# Reshaping an antibody Fv against a glutaredoxin domain

The target is a glutaredoxin domain-containing protein from Bacillota: MLEVYIKEGCPYCEKQLEVFKRKNLEYKLYNVSVDPEALKRAREEYKADKVPVVVEDGAVKNIGFGGGG

The starting Fv is: VH: EVKLDETGGGLVQPGRPMKLSCVASGFEFDEAYFNWVRQSPEKGLEWVAQINSEEYLGETYYSDSVKGRFTISRDDSKSSVYLQMNNLRVEDMGIYYCTGFHGEKEYWGQGTSVTVSS VL: DVVMTQTPLSLPVSLGDQASISCRSSQSVGSFDDSNGLRWYLQKPGQSPKVLIYKVSNRASGVPDRFSGSGSGTDFTLKISRVEAEDLGVYFCSQHHDFKTTFGGGTKLEIK

Computed backbone of the complex, before any changes:
């Protein structure tokens, strides 16, 4: 199960979602701008310092998009 | 040993095209993103273009100064990155570097020189 | 576009001195912190740039611990605790924001 952590106003996050849509991938979206538990998981559990964060089956796949975020 | 080797530079007249190549080795090419960065005495270091891996749909990005004239591309079967430069201008001259990002590591080639002169 | 302004343009030092180079961005960049794409490079004469610092303060592989990066928001600093001859050259900062990368104009570290 793919999960993606995003924030409001993030153009890199928009690109990540476009990739998922073009590849016809299903995912669960977490918005760290409005979800404090998602923000805590992203920063503390997944050790992310930027978004988007992509997680698959509990393992971090990617932090950022093309080196940005 | 990571290696990025740029070729294809040289002398070109304004308005003409030129194609640069970069051959990469020493890391998983298909997982990497690549850029072209150029350097001139007048402008210093200047980012030109980026190409992402196929996992990110090979998305490409360009500086405004080259958009519409330059095309970055990759051929994963040859571990190569290309920069097709059309309608070259005097302000495009400089040393062109291929850069690669794999994981958190960033690699630079030695550069290839592009001289645009009438 | 984000403009990166480096100061000073030239920094004459004696070997063994501490050196400090400043980089200022025209706007805040990054996601959780304002500067996670901030990088420092050294270009020695006749060579291509080599990365020293990424994500503001992380040393690249093989970079001595006399190099340190710091900063946040729009103000960033590279420090060299004891300058050695191999440290001489031109230092650049860069940032990545909104799919574009911009570089500072460079700081030449040279012997007095």
């Amino acid at each position: 199960m793919l999960e993606v952590y995003i924030k409001e106003g993030c153009p890199y996050c928009e690109k990540q979602l476009e990739v998922f849509k073009r590849k016809n991938l299903e995912y669960k979206l977490y918005n760290v701008s409005v979800d404090p538990e998602a923000l805590k998981r992203a920063r503390e559990e997944y050790k992310a310092d930027k978004v988007p964060v992509v997680v698959e089956d509990g393992a971090v796949k990617n932090i950022g998009f093309g080196g940005g975020g | 040993e990571v290696k990025l080797d740029e070729t294809g530079g040289g002398l070109v007249q304004p308005g003409r095209p030129m194609k640069l190549s970069c051959v990469a080795s020493g890391f998983e090419f298909d997982e990497a993103y690549f850029n072209w960065v150029r350097q001139s005495p007048e402008k210093g270091l200047e980012w030109v273009a980026q190409i992402n891996s196929e996992e990110y749909l090979g998305e490409t990005y360009y500086s405004d100064s080259v958009k519409g004239r330059f095309t970055i591309s990759r051929d994963d079967s040859k571990s190569s990155v290309y920069l097709q430069m059309n309608n070259l201008r005097v302000e495009d001259m400089g040393i062109y570097y291929c850069t690669g990002f794999h994981g958190e590591k960033e690699y630079w080639g030695q550069g290839t020189s592009v001289t645009v002169s009438s | 576009d984000v403009v990166m302004t480096q100061t000073p343009l030239s920094l004459p030092v004696s070997l063994g001195d501490q050196a400090s180079i400043s980089c200022r961005s025209s706007q805040s960049v990054g996601s959780f912190d304002d500067s996670n794409g901030l990088r420092w490079y050294l270009q020695k004469p006749g060579q291509s740039p080599k990365v020293l610092i990424y994500k503001v303060s992380n040393r690249a592989s093989g970079v001595p611990d006399r190099f340190s990066g710091s900063g946040s928001g729009t103000d960033f600093t590279l420090k060299i605790s004891r300058v050695e001859a191999e440290d001489l050259g031109v230092y650049f900062c860069s940032q990545h924001h909104d799919f574009k990368t911009t570089f500072g104009g460079g700081t030449k570290l040279e012997i007095k």

The site includes a helical stretch from P11 to K23, a patch around L39, R43 and the A48–V51 loop, and a strand leading from K61 to F65 and a glycine-rich tail.

Binder residues are marked HC (heavy chain) or LC (light chain), target residues have no prefix, and numbering is sequential along each chain. All structures and binding changes here are computed predictions, not observations. Each variant is made from and compared with the incumbent, the best design so far. The first incumbent is the starting Fv, which has no reliable pose on the target.

## 1. HC Y56K + LC F99R

Does this pair raise predicted binding? No, it lowers it. Neither design settles into a trustworthy pose, so contacts cannot explain the decline.

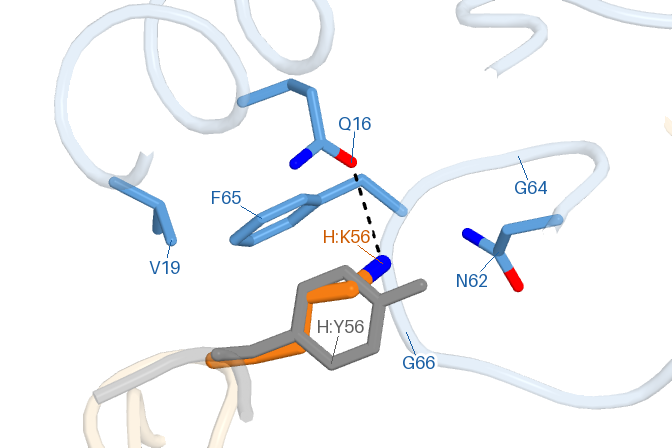
HC Y56K is shown with Q16, N62 and F65, with the old side chain gray, the new one orange and target residues blue. Each close-up shows one of several predicted models, with close polar atoms joined by dashes; the text goes by what most predictions agree on, which may be fewer bonds.

## 2. HC Y56Q + LC S35N

Do these replacements hurt or help modelled binding? They help greatly, and both pass into the new incumbent.

A credible pose emerges. In CDR-H2, HC Q56 lies against F65 and hydrogen-bonds to Q16 and the backbone of G64 and G66. A slender amide plausibly suits the accessible backbone of glycines. LC N35, in CDR-L1, makes no lasting contact, though neither replacement is tested alone.

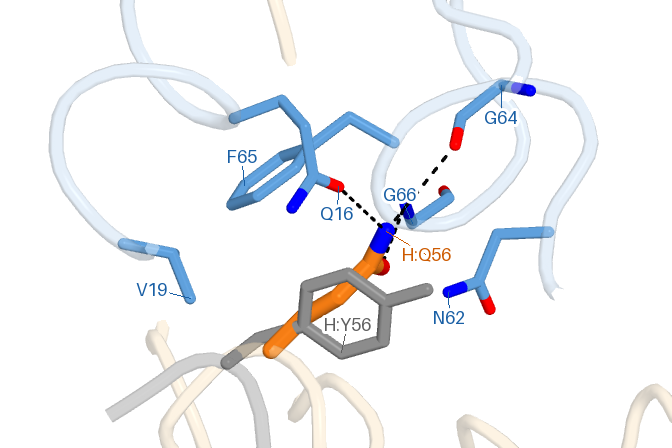
HC Y56Q is shown with Q16, G64, F65 and G66.

## 3. LC S31T + LC D33S

If built, would this variant outbind the incumbent? Probably not; they are predicted to be about even, and the incumbent stays.

In CDR-L1, LC T31 loses serine's contacts with K50 and the G69 backbone. LC S33 trades the R43 salt bridge for packing against D49 and a hydrogen bond to its backbone, while LC F32 leaves A48. The new contacts may offset the losses.

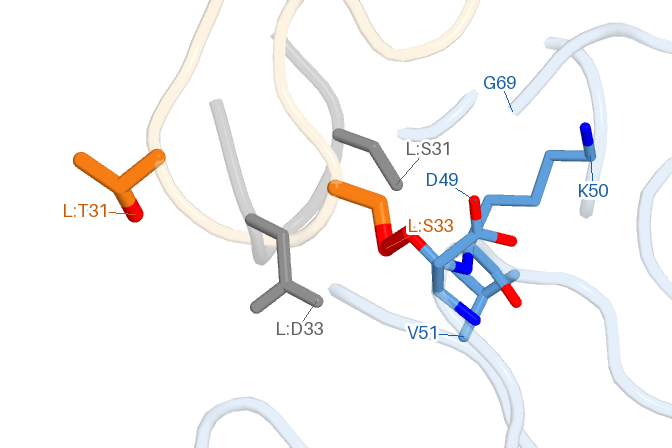
LC S31T + LC D33S is shown with D49, K50 and G69, the old binder laid onto the new pose.

## 4. LC F32N + LC H96N

How does this variant compare with the incumbent? It probably underperforms by a wide margin.

It can no longer be placed reliably. In the incumbent, LC F32 nestles among L39, R43 and A48–V51, while LC H96 in CDR-L3 touches and hydrogen-bonds to Y12. Small amides may be poor substitutes for one or both rings.

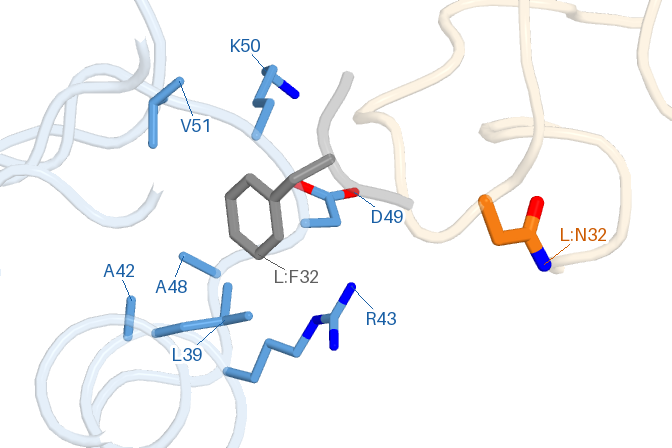
LC F32N is shown with L39, R43 and A48–V51, the variant laid onto the earlier design's pose.

## 5. HC Q56T + LC N36F

Is this pair expected to strengthen binding? No, to weaken it.

HC T56 still meets F65 but loses the hydrogen bonds to Q16, G64 and G66, perhaps for lack of reach. In CDR-L1, LC F36 gives up asparagine's packing and backbone bond with D49. HC E59 also leaves F65.

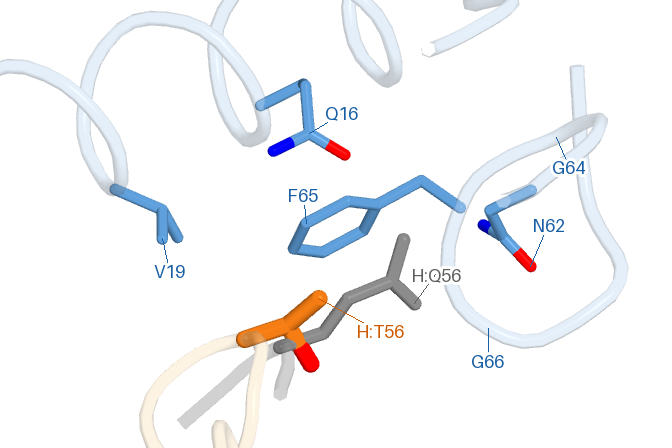
HC Q56T is shown with Q16, G64, F65 and G66.

## 6. HC Q56S + LC K55Y

Does this pair help or hurt predicted binding? It hurts badly.

Like threonine, HC S56 retains only the F65 contact. In CDR-L2, LC Y55 rests against D49 and K50 but cannot form lysine's salt bridge with D49. New contacts elsewhere, including an HC E59 salt bridge with K15, apparently fail to compensate.

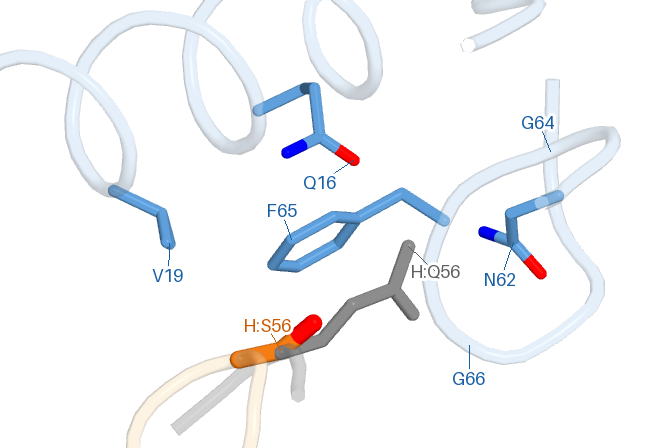
HC Q56S is shown with Q16, G64, F65 and G66.

## 7. HC L57G + HC E104D

Would this variant, once built, beat the incumbent? Most likely, yes. Predicted binding improves, and both replacements carry forward.

HC L57 leans on V19 and R22, whereas glycine only grazes V19. Its CDR-H2 neighbours gain, however: HC E54 forms a salt bridge with K23 and takes over the backbone hydrogen bond to it from HC E55, which now pairs with K61. Glycine may let the loop settle against these lysines. HC 104, in CDR-H3, makes no stable contact either way, but could contribute indirectly.

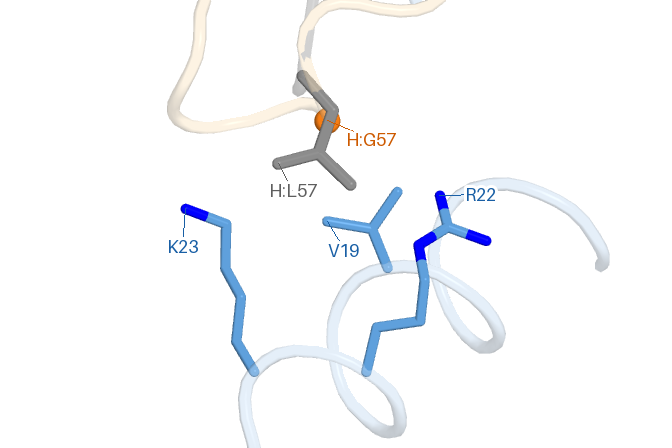
HC L57G is shown with V19, R22 and K23.

## 8. LC D33K + LC H96Y

How does this pair fare against the incumbent? It is predicted to bind far less well.

LC K33 loses the R43 salt bridge and brings a like charge to that patch. LC Y96 still touches Y12 and reaches G66–G68, but its hydrogen bond goes to the G66 backbone instead of Y12. Charge reversal, the larger ring or both could be responsible.

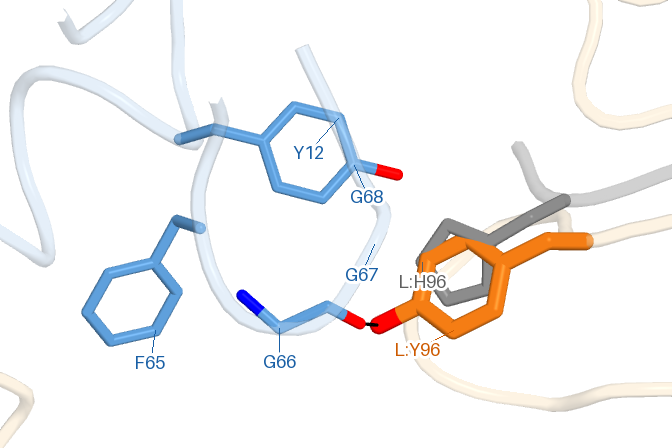
LC H96Y is shown with Y12 and G66–G68.

## 9. HC G57S + LC H97L

Do these replacements raise computed binding? No, they lower it sharply.

HC S57 sits more firmly against V19, but HC E55 loses its K61 salt bridge. LC 97, in CDR-L3, only brushes Y12 before and after. CDR-H2 may prefer glycine's flexibility, though these modest contact changes do not explain so large a drop.

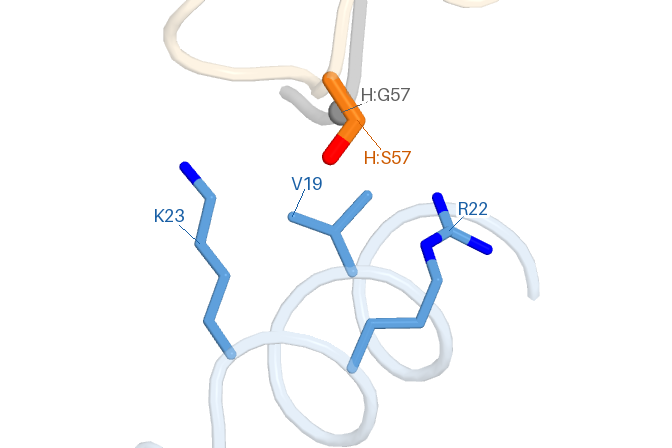
HC G57S is shown with V19, R22 and K23.

## 10. HC Q56E + LC S31D

Does this pair hurt or help modelled binding? Neither, so the incumbent stays.

HC E56 keeps the F65 contact and G66 backbone bond, and hydrogen-bonds to N62 in place of Q16 and G64. Sharing glutamine's length may be enough. LC D31 loses serine's contacts with D49 and K50 and merely skims G69.

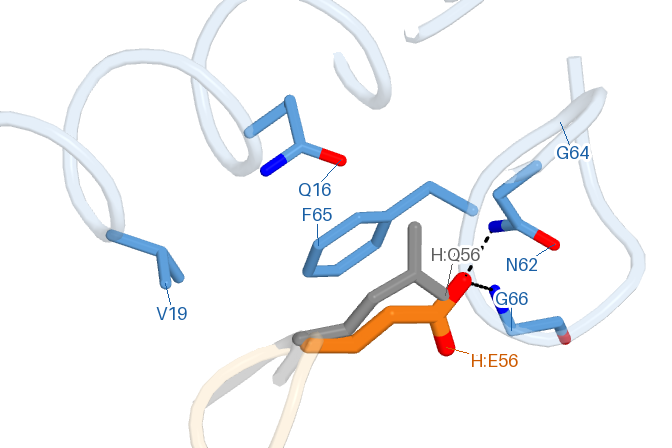
HC Q56E is shown with Q16, N62, F65 and G66.

## 11. HC E55D + HC H102V

If made, would this variant bind better than the incumbent? Probably not; the prediction is roughly a tie.

The shorter HC D55 loses the K61 salt bridge and only grazes Q16, V19 and K23, suggesting that this bridge is dispensable. HC 102, in CDR-H3, has no persistent contact as either residue.

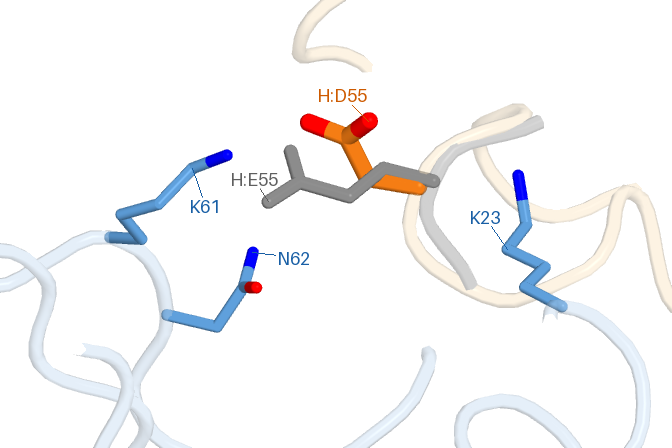
HC E55D is shown with K23, K61 and N62.

## 12. HC Y33S + LC F32Y

Where does this variant stand against the incumbent? Its predicted binding falls far behind.

In CDR-H1, HC Y33 covers G66 and G67, whereas serine hardly reaches G66. LC Y32 keeps much of phenylalanine's packing but exchanges V32 and A48 for K7. Uncovering the glycines may be costly, as may adding a hydroxyl to a partly nonpolar pocket.

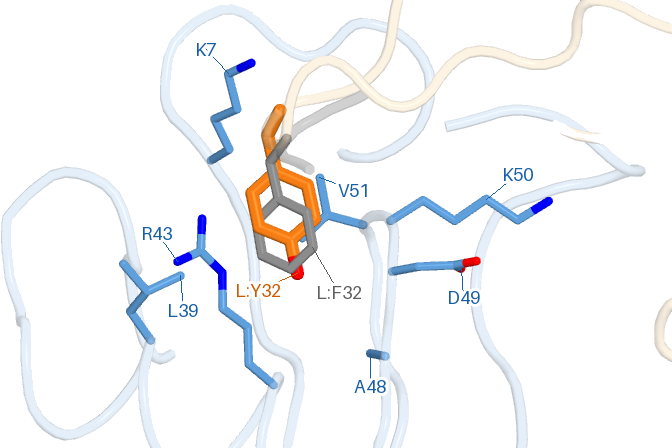
LC F32Y is shown with K7, L39 and A48–V51.

## 13. HC Q56E + LC H96E

Does this pair increase predicted binding? No, it stays about flat.

HC E56 again engages N62, F65 and G66. LC E96 preserves both packing and hydrogen bonding with Y12, so these may matter more than having a ring. LC D33 loses its R43 salt bridge without evident net cost.

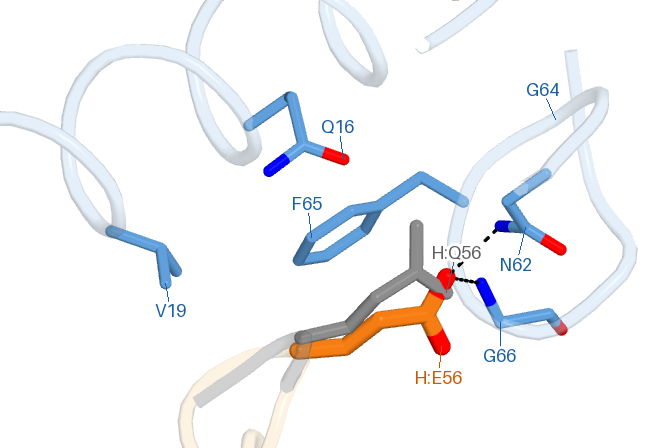
HC Q56E is shown with N62, G64, F65 and G66.

## 14. HC E59Q + LC F99Y

Are these replacements expected to help binding or hurt it? To hurt it, severely.

In CDR-H2, neutral HC Q59 loses the R22 salt bridge and the F65 contact. In CDR-L3, LC Y99 holds Y12 and K15 but leaves P11. Lost charge pairing, lost packing or both seem to outweigh new LC S31 hydrogen bonds with K7 and V51.

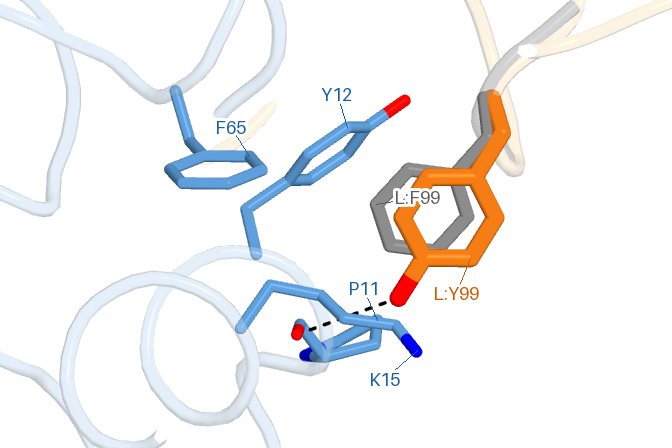
LC F99Y is shown with P11, Y12 and K15.

## 15. HC G57Q + LC K55N

Assuming it were built, would this variant beat the incumbent? Probably not; its predicted binding falls far short.

HC Q57 presses against V19, while HC E54 loses its bonds to K23 and HC Q56 leaves N62. LC N55 reduces the D49 salt bridge to a neutral hydrogen bond. A shifted loop or the missing charge could explain the drop, despite a new HC E59 salt bridge with K15.

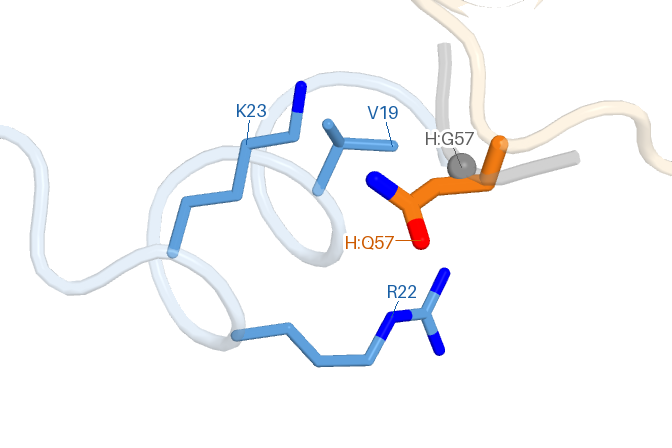
HC G57Q is shown with V19, R22 and K23.

## The resulting design

The best design is variant 7, which carries HC Y56Q + HC L57G + HC E104D + LC S35N: VH: EVKLDETGGGLVQPGRPMKLSCVASGFEFDEAYFNWVRQSPEKGLEWVAQINSEEQGGETYYSDSVKGRFTISRDDSKSSVYLQMNNLRVEDMGIYYCTGFHGDKEYWGQGTSVTVSS VL: DVVMTQTPLSLPVSLGDQASISCRSSQSVGSFDDNNGLRWYLQKPGQSPKVLIYKVSNRASGVPDRFSGSGSGTDFTLKISRVEAEDLGVYFCSQHHDFKTTFGGGTKLEIK

It is predicted to bind far better than the start, with moderate confidence in the modelled interface.

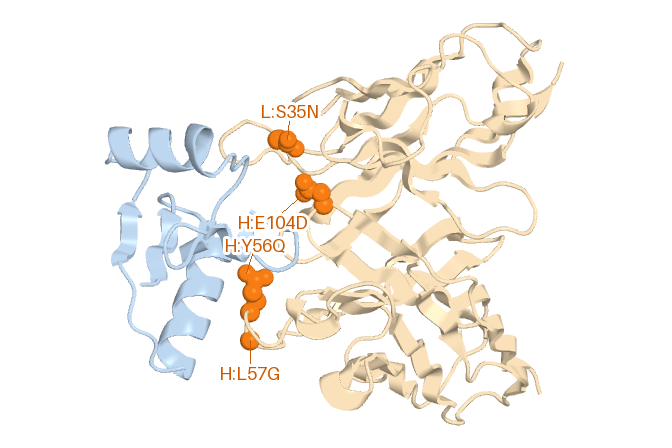
The final complex shows the target in pale blue, the binder in pale orange and side chains that differ from the start as orange spheres.

## What this target wants

Because the replacements come in pairs, preferences at single positions are inferences.

On the heavy chain, the predictions favor glutamine or glutamate at HC 56, long enough to lie against F65 and hydrogen-bond to the G66 backbone. They also favor the HC Y33 ring over the glycine tail, flexible glycine at HC 57, and acidic HC E54 and HC E59 facing K23 and R22.

On the light chain, they favor phenylalanine at LC 32 beside L39 and V51, and at LC 99 against P11 and Y12. LC 55 appears to need a positive charge for D49, and LC 96 a hydrogen-bond partner for Y12, such as histidine or glutamate. LC 31 and the salt bridges to R43 and K61 look more negotiable.

The predictions argue against short side chains at HC 56, anything larger than glycine at HC 57, lysine at LC 33, and removing the charge at HC 59 or LC 55. Even tyrosine, a seemingly mild replacement at LC 32, LC 96 or LC 99, appears there only in variants predicted to bind far worse.